# A nanobody on the helical face of a bacterial HPt domain

The binder, a nanobody, covered a mostly helical surface of a bacterial HPt domain-containing protein, where nonpolar side chains and glycines lay among charged and polar residues. Nothing was tested at the bench: all structures and effects on binding are a model's predictions.

Target sequence: MEERRFKVYVDSELSEIVPVFLSNRRKDIELISRALESEDFESIKRVGHMMKGSGGGYGFDFITDLGRKIEEAAGKRDEVRVRRYMEELLLFLDTVEVVYR

Starting nanobody, numbered sequentially rather than by an antibody scheme: DVQLVESGGGSVQAGGSLRLSCAASGRTSSIYETAWFRQAPGKEREFVVAILVKYGRASYADSVKGRFTISVDNAKDTVYLQMNSLKPEDTAVYYCAALSFDEERGKFRLYWGLGTQVTVSS

A model of the two together, with the target as the first chain:
């Protein structure tokens, strides 16, 4: 049985679209990884900005916070921090339990 | 509040094409994401495609990738779903849904249309 590290409470009205939202965050990780290889920090900054703007509406404050951190790190061209925050995002996505209420 | 009206459904033979429209009205500037879902008889409603309407970034279900294309006309507050190479398995009621920020409640709401029937005959 898998052990969940994060529990997030979400309005049950959103239950059909939350999986799509979370899947898109995995695509964000892929986009950032490619952008890092080409040193395209502007693209990373835009991804971080979008994550920051969307996470809170779904109840995913952790994603909002990571979006802000990624945006800030990309603005400083800080590859080490961007990779660290990407790893945090991946761990969150792999271990989050969504509880609808 | 946001209201959604689907159109463009109908009957087509396998291999054919249809174009669905989802026209939004009301507080359309608050729409963050529009999605298409579908429900075949006796099955649960399933995700088809979504688009972040202001960014134009789309996500497709694996079963429709390469055959379906979503697009946005922001001037008309309308989202389109071009469906090509249709299969009998695509037969379903197609629903438009919009994720929109409700400023009065301080949270996102998910609004649904009434659906449009797509029938693909073999």
């Amino acid at each position: 049985m898998e052990e969940r590290r994060f529990k997030v409470y979400v309005d049950s009205e959103l239950s059909e679209i939350v999986p799509v939202f979370l899947s898109n965050r995995r695509k964000d990780i892929e986009l950032i990884s490619r952008a890092l290889e080409s040193e395209d920090f502007e693209s990373i900054k835009r991804v971080g900005h979008m994550m920051k703007g969307s996470g809170g509406g779904y109840g995913f404050d952790f994603i909002t916070d990571l979006g802000r951190k990624i945006e800030e790190a990309a603005g400083k061209r800080d590859e080490v921090r961007v990779r660290r925050y990407m790893e945090e995002l991946l761990l969150f996505l792999d271990t989050v339990e969504v509880v609808y209420r | 509040d946001v209201q959604l009206v689907e159109s463009g459904g109908g009957s087509v033979q396998a291999g054919g094409s249809l174009r669905l429209s989802c026209a939004a009205s009301g507080r359309t500037s608050s729409i963050y994401e529009t999605a298409w879902f579908r429900q075949a008889p006796g099955k649960e409603r399933e995700f088809v495609v979504a688009i972040l309407v202001k960014y134009g970034r789309a996500s497709y279900a694996d079963s429709v990738k390469g055959r379906f294309t979503i697009s946005v006309d922001n001037a008309k507050d309308t989202v389109y779903l071009q469906m090509n190479s249709l299969k009998p398995e695509d037969t379903a009621v197609y629903y438009c849904a919009a994720l929109s920020f409700d400023e009065e409640r301080g949270k996102f709401r998910l609004y649904w249309g009434l659906g449009t029937q797509v029938t693909v005959s073999s």

The nanobody's CDR3 loop met target D11, E13, I17, G57 and Y58. CDR2 reached target N24, D28 and M50, CDR1 touched target S54, and the framework lay against target E16 and V20. Each trial mutated the best nanobody so far, called the reference, and was compared with it.

## Trial 1: L110→H

The CDR3 mutation L110→H was predicted to impair binding severely. Leucine had rested against target I17 while its backbone hydrogen-bonded to target E13. With histidine, the nanobody could not be placed reliably on the target. A polar ring was probably a poor partner for the hydrocarbon side chain of I17.

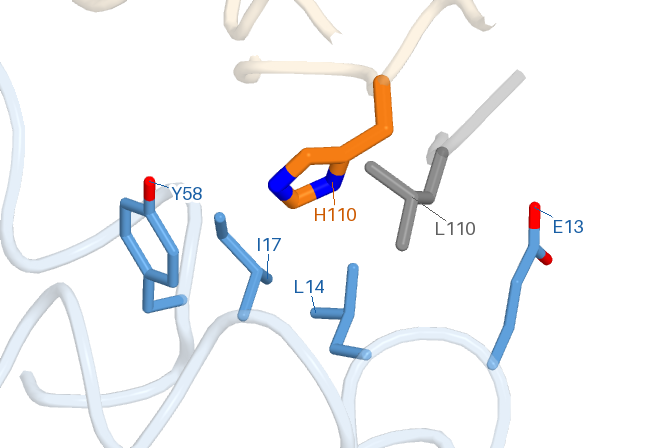
L110→H beside target E13, L14, I17 and Y58, with the old side chain gray, the new one orange and target residues blue. Here and below, any dashes link polar atoms that lie close in one sampled model; the text goes by what most predictions agree on, which may be fewer bonds.

## Trial 2: L110→K

L110→K was predicted to impair binding greatly, so the starting design remained the reference. No dependable binding geometry emerged. Although the target's acidic E13 and E16 were nearby, the cost of burying a charge against I17 may have outweighed any attraction.

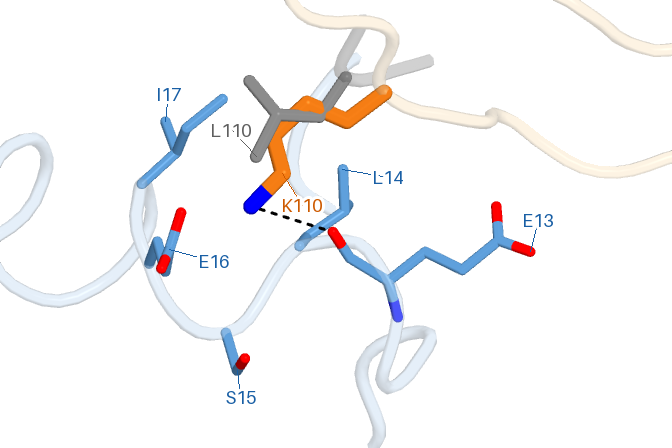
L110→K beside target E13, L14, E16 and I17.

## Trial 3: R57→N and S59→N

Together, the CDR2 mutations R57→N and S59→N were predicted to impair binding and were dropped. R57 had formed a salt bridge with target D28 and a hydrogen bond to the backbone of target N24, despite lying near the target's positive R25. N57 instead leaned on target M50. At binder position 59, a hydrogen bond to N24 gave way to simple packing.

Binder Y32 gained contact with target G53 and a hydrogen bond to the backbone of target S54. The lost polar interactions plausibly mattered more, though the two mutations' effects could not be separated.

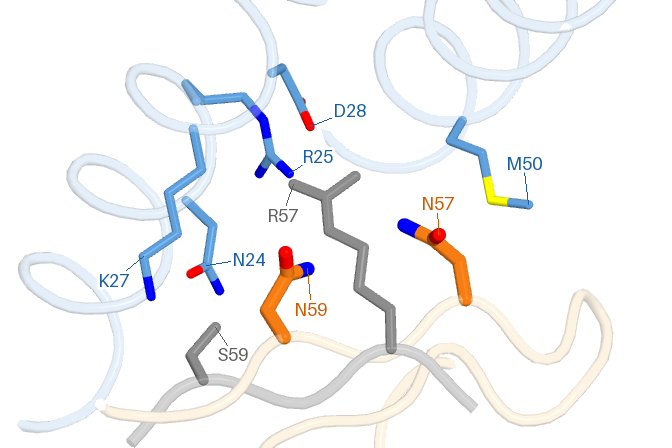
R57→N and S59→N with target N24, R25, D28 and M50.

## Trial 4: S100→D

In CDR3, S100→D was predicted to improve binding, and the mutant became the reference. Neither residue made steady contact with the target. Elsewhere, binder R57 gained packing against target M50, and binder F108 against target L14. Binder Y55 lost its packing with M50, R57 its hydrogen bond to target N24, and binder K107 its salt bridge with target D11. Aspartate may have altered the loop's conformation, but these contacts did not clearly explain the gain.

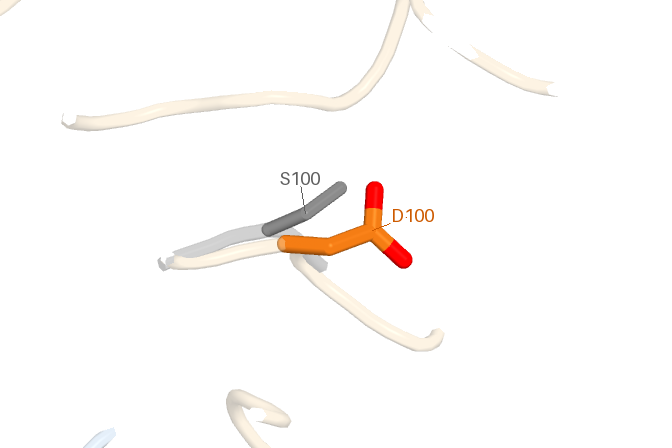
S100→D, with no target residue near enough to draw.

## Trial 5: L99→F and K107→T

Pairing L99→F with K107→T in CDR3 was predicted to impair binding sharply. L99 had lain against target Y58, whereas K107 only grazed target G57. The mutant gave no trustworthy complex and was discarded. Crowding by the larger phenylalanine was one possible cause, but neither mutation was tried alone.

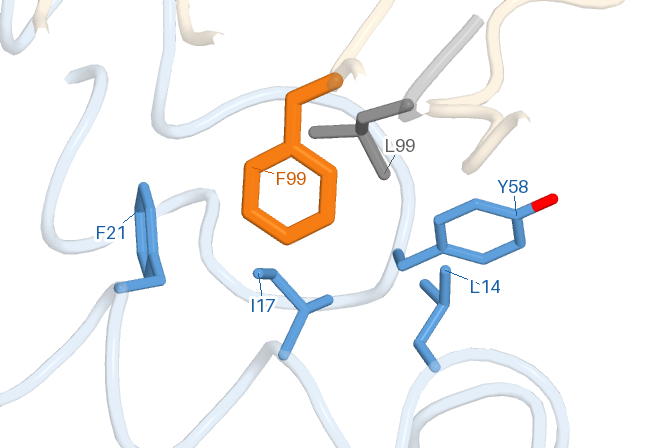
L99→F among target L14, I17, F21 and Y58.

## Trial 6: F108→M

F108→M, in CDR3, was predicted to impair binding by a wide margin. The phenylalanine had nestled against target L14, G57 and Y58, with a backbone-to-backbone hydrogen bond to G57. Methionine touched target S54 instead, and binder R109 lost its salt bridge with target E13. Glycine leaves the target's backbone exposed, and a flat ring probably covered this surface better than a flexible chain.

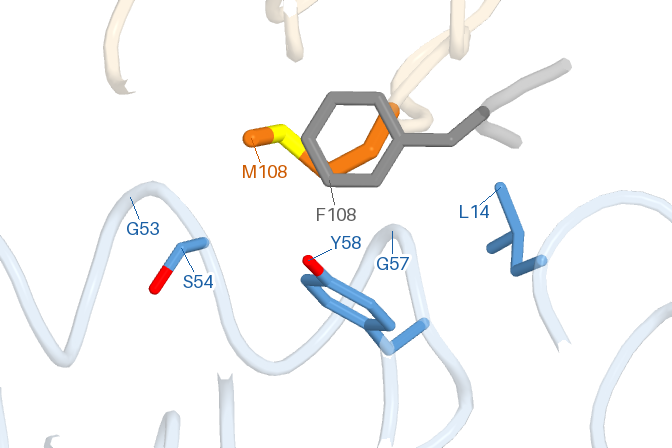
F108→M with target L14, S54, G57 and Y58.

## Trial 7: L110→I

L110→I left predicted binding about the same and was not adopted. Leucine in the reference contacted target L14 and I17. Isoleucine kept L14, lost I17, and packed against target E13 in place of the backbone hydrogen bond. Binder Y55 gained contacts with target H49 and M50, while binder F108 lost L14. This tolerance suggested that aliphatic character mattered more at position 110 than the exact contacts.

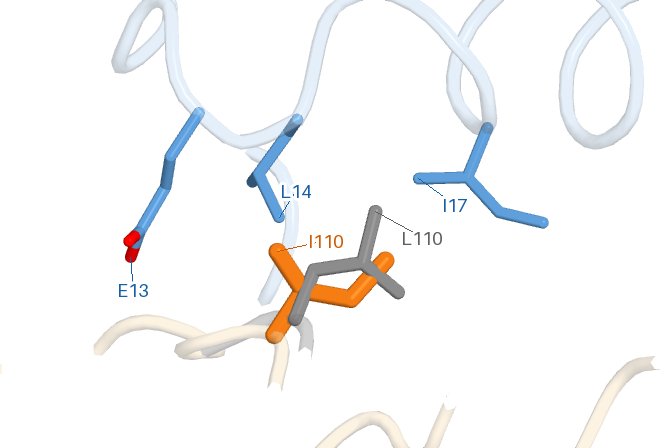
L110→I beside target E13, L14 and I17.

## Trial 8: Y55→I and L110→N

Y55→I in CDR2, combined with L110→N in CDR3, was predicted to impair binding severely. Y55 had only brushed target M50, while L110 had engaged target E13, L14 and I17. The mutant's position on the target was uncertain. A penalty for polar asparagine would fit the earlier results at position 110, although Y55→I may have contributed.

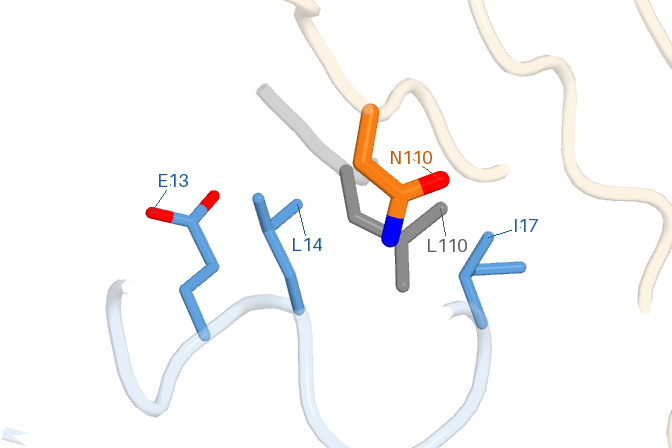
L110→N beside target E13, L14 and I17.

## Trial 9: A35→M and R57→K

A35→M in CDR1 and R57→K in CDR2 were jointly predicted to impair binding greatly. A35 had made marginal contact with target I17, and R57 had paired with target D28 and lain along M50. No reliable complex was obtained. Methionine may have been too bulky, or lysine may have lacked arginine's reach and hydrogen-bonding geometry.

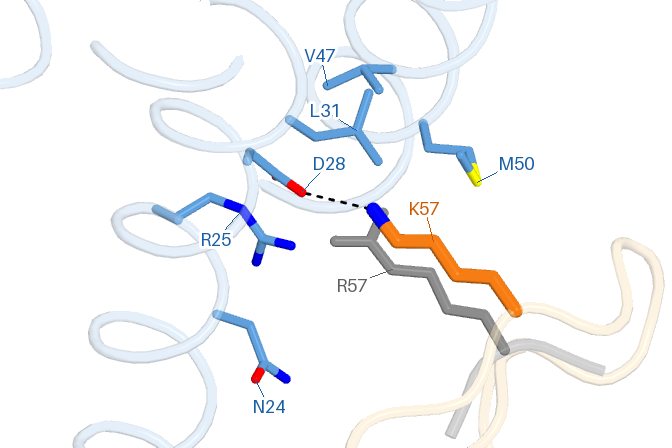
R57→K with target N24, R25, D28 and M50.

## Trial 10: E33→I

The CDR1 mutation E33→I was predicted to impair binding strongly, leaving no well-defined binding mode. E33 had scarcely touched target I17 and Y58, so its direct contacts did not explain so large an effect.

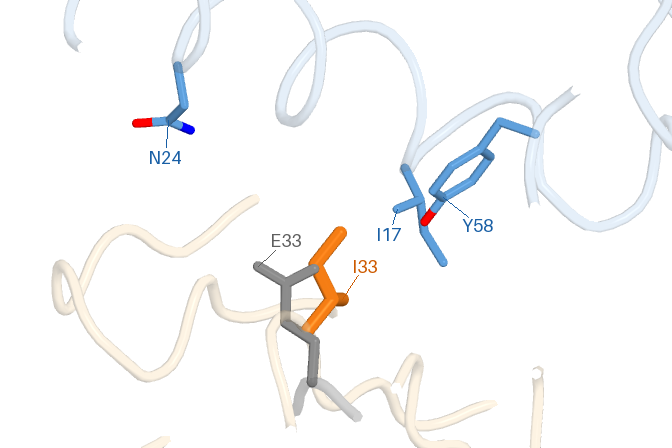
E33→I near target I17, N24 and Y58.

## Trial 11: R57→M

On its own, R57→M was predicted to impair binding severely. The complex could no longer be modelled with confidence. Methionine could in principle lie against target M50 as arginine had, but could not form the salt bridge with target D28, whose loss was a likely cause.

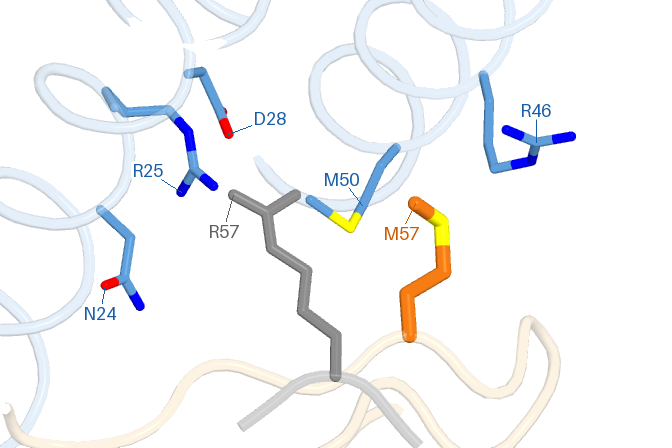
R57→M with target N24, R25, D28, R46 and M50.

## Trial 12: A58→T

A58→T, in CDR2, was predicted to improve binding and joined S100→D in the reference. Position 58 had no persistent target contact before or after, but binder Y55 regained its packing against target M50. The β-branched threonine may have helped indirectly by steadying the loop.

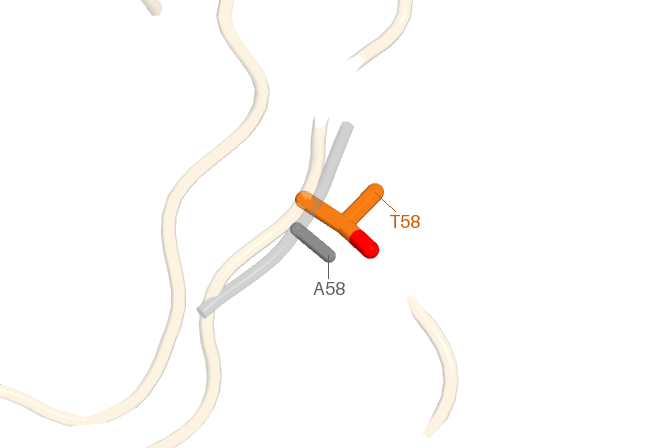
A58→T, with no target residue near enough to draw.

## Trial 13: T34→I

Predicted binding was essentially unchanged by T34→I in CDR1, and the reference stood. Neither side chain engaged the target steadily, and the other contacts stayed as they were.

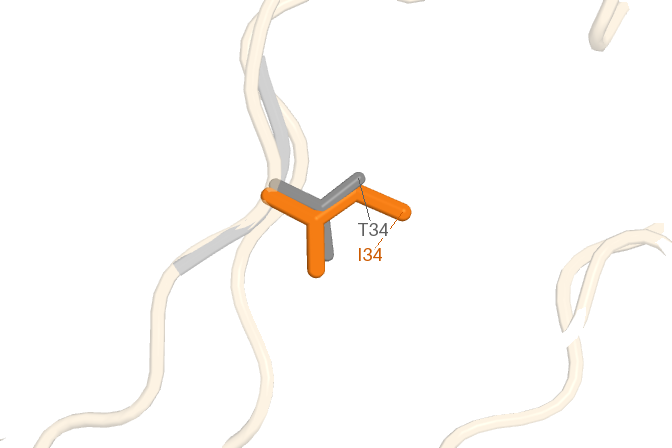
T34→I, with no target residue near enough to draw.

## Trial 14: G106→K

The CDR3 mutation G106→K made little difference to predicted binding and was not kept. Both residues merely skimmed target G56 and G57, suggesting that the added side chain found neither a partner nor an obstacle.

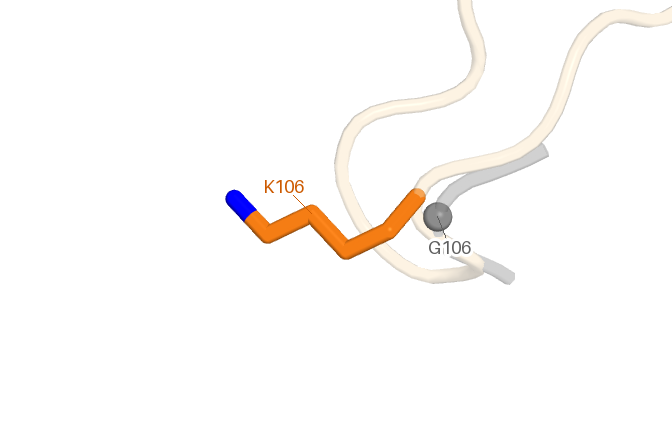
G106→K near target G56 and G57.

## Trial 15: F108→W

F108→W was predicted to impair binding greatly. Tryptophan lay over target G56 and G57 and hydrogen-bonded to the G56 backbone, but gave up phenylalanine's contacts with target L14 and Y58 and its backbone bond to G57. Binder K107 regained its salt bridge with target D11, and binder R109 added packing against target E13, without making up the loss. The larger ring apparently did not fit where phenylalanine had sat.

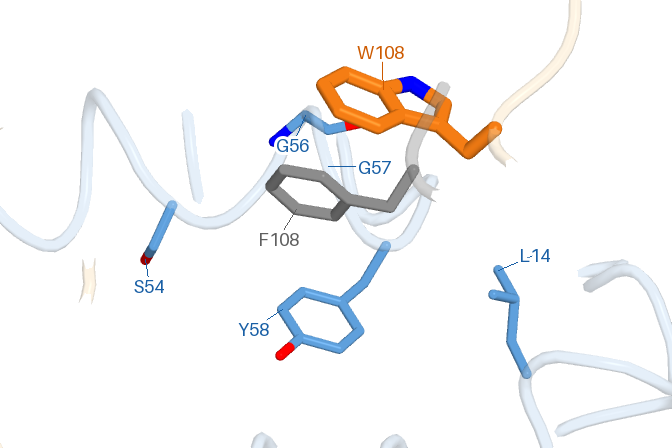
F108→W with target L14, G56, G57 and Y58.

## Trial 16: Y32→H and T34→I

The CDR1 pair Y32→H and T34→I was predicted to improve binding, and both were retained. Histidine preserved tyrosine's packing against target S54 and added a hydrogen bond to it, a natural pairing for a ring nitrogen and a serine. I34 made no steady target contact, while binder F101 gained one with target G57. Because T34→I alone had been neutral on the same reference, histidine was the likelier source of the gain, though the two may have cooperated.

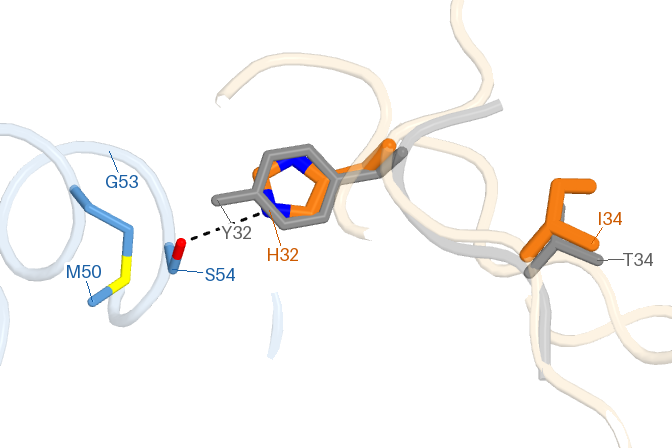
Y32→H and T34→I with target M50, G53 and S54.

## The final design

The best design carried Y32→H, T34→I, A58→T and S100→D. It was predicted to bind far better than the starting nanobody, and its interface was modelled with confidence.

Final sequence: DVQLVESGGGSVQAGGSLRLSCAASGRTSSIHEIAWFRQAPGKEREFVVAILVKYGRTSYADSVKGRFTISVDNAKDTVYLQMNSLKPEDTAVYYCAALDFDEERGKFRLYWGLGTQVTVSS

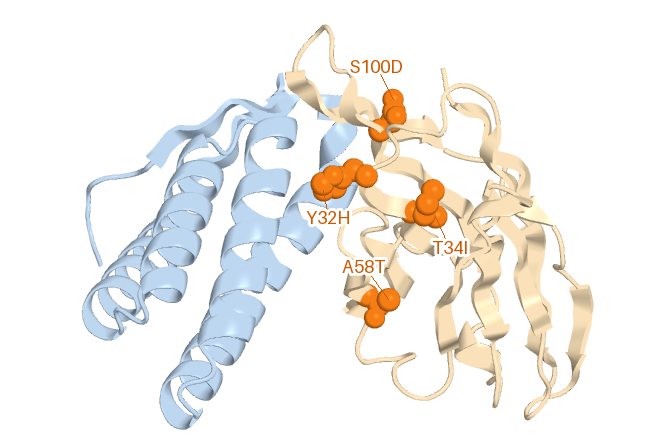
The final complex, with the target pale blue, the binder pale orange and the mutated side chains as orange spheres.

## What this target wants from a binder

The predictions favored a closely fitted nonpolar CDR3, with leucine or isoleucine at 110 beside target L14, phenylalanine at 108 across target L14, G57 and Y58, and L99 retained against Y58. Around this core, they favored arginine at binder position 57 opposite target D28 and, probably, a hydrogen-bonding histidine at 32 opposite target S54. Aspartate at 100 and threonine at 58 were preferred despite having no steady target contact.

Several unmutated binder residues also carried the modelled interface: R109 and R45 formed salt bridges with target E13 and E16 respectively, F37 and W112 lay against E16, and F47 covered target V20.

The predictions argued against polar or charged side chains at binder position 110, methionine or tryptophan at 108, isoleucine in place of E33, and giving up the arginine at 57.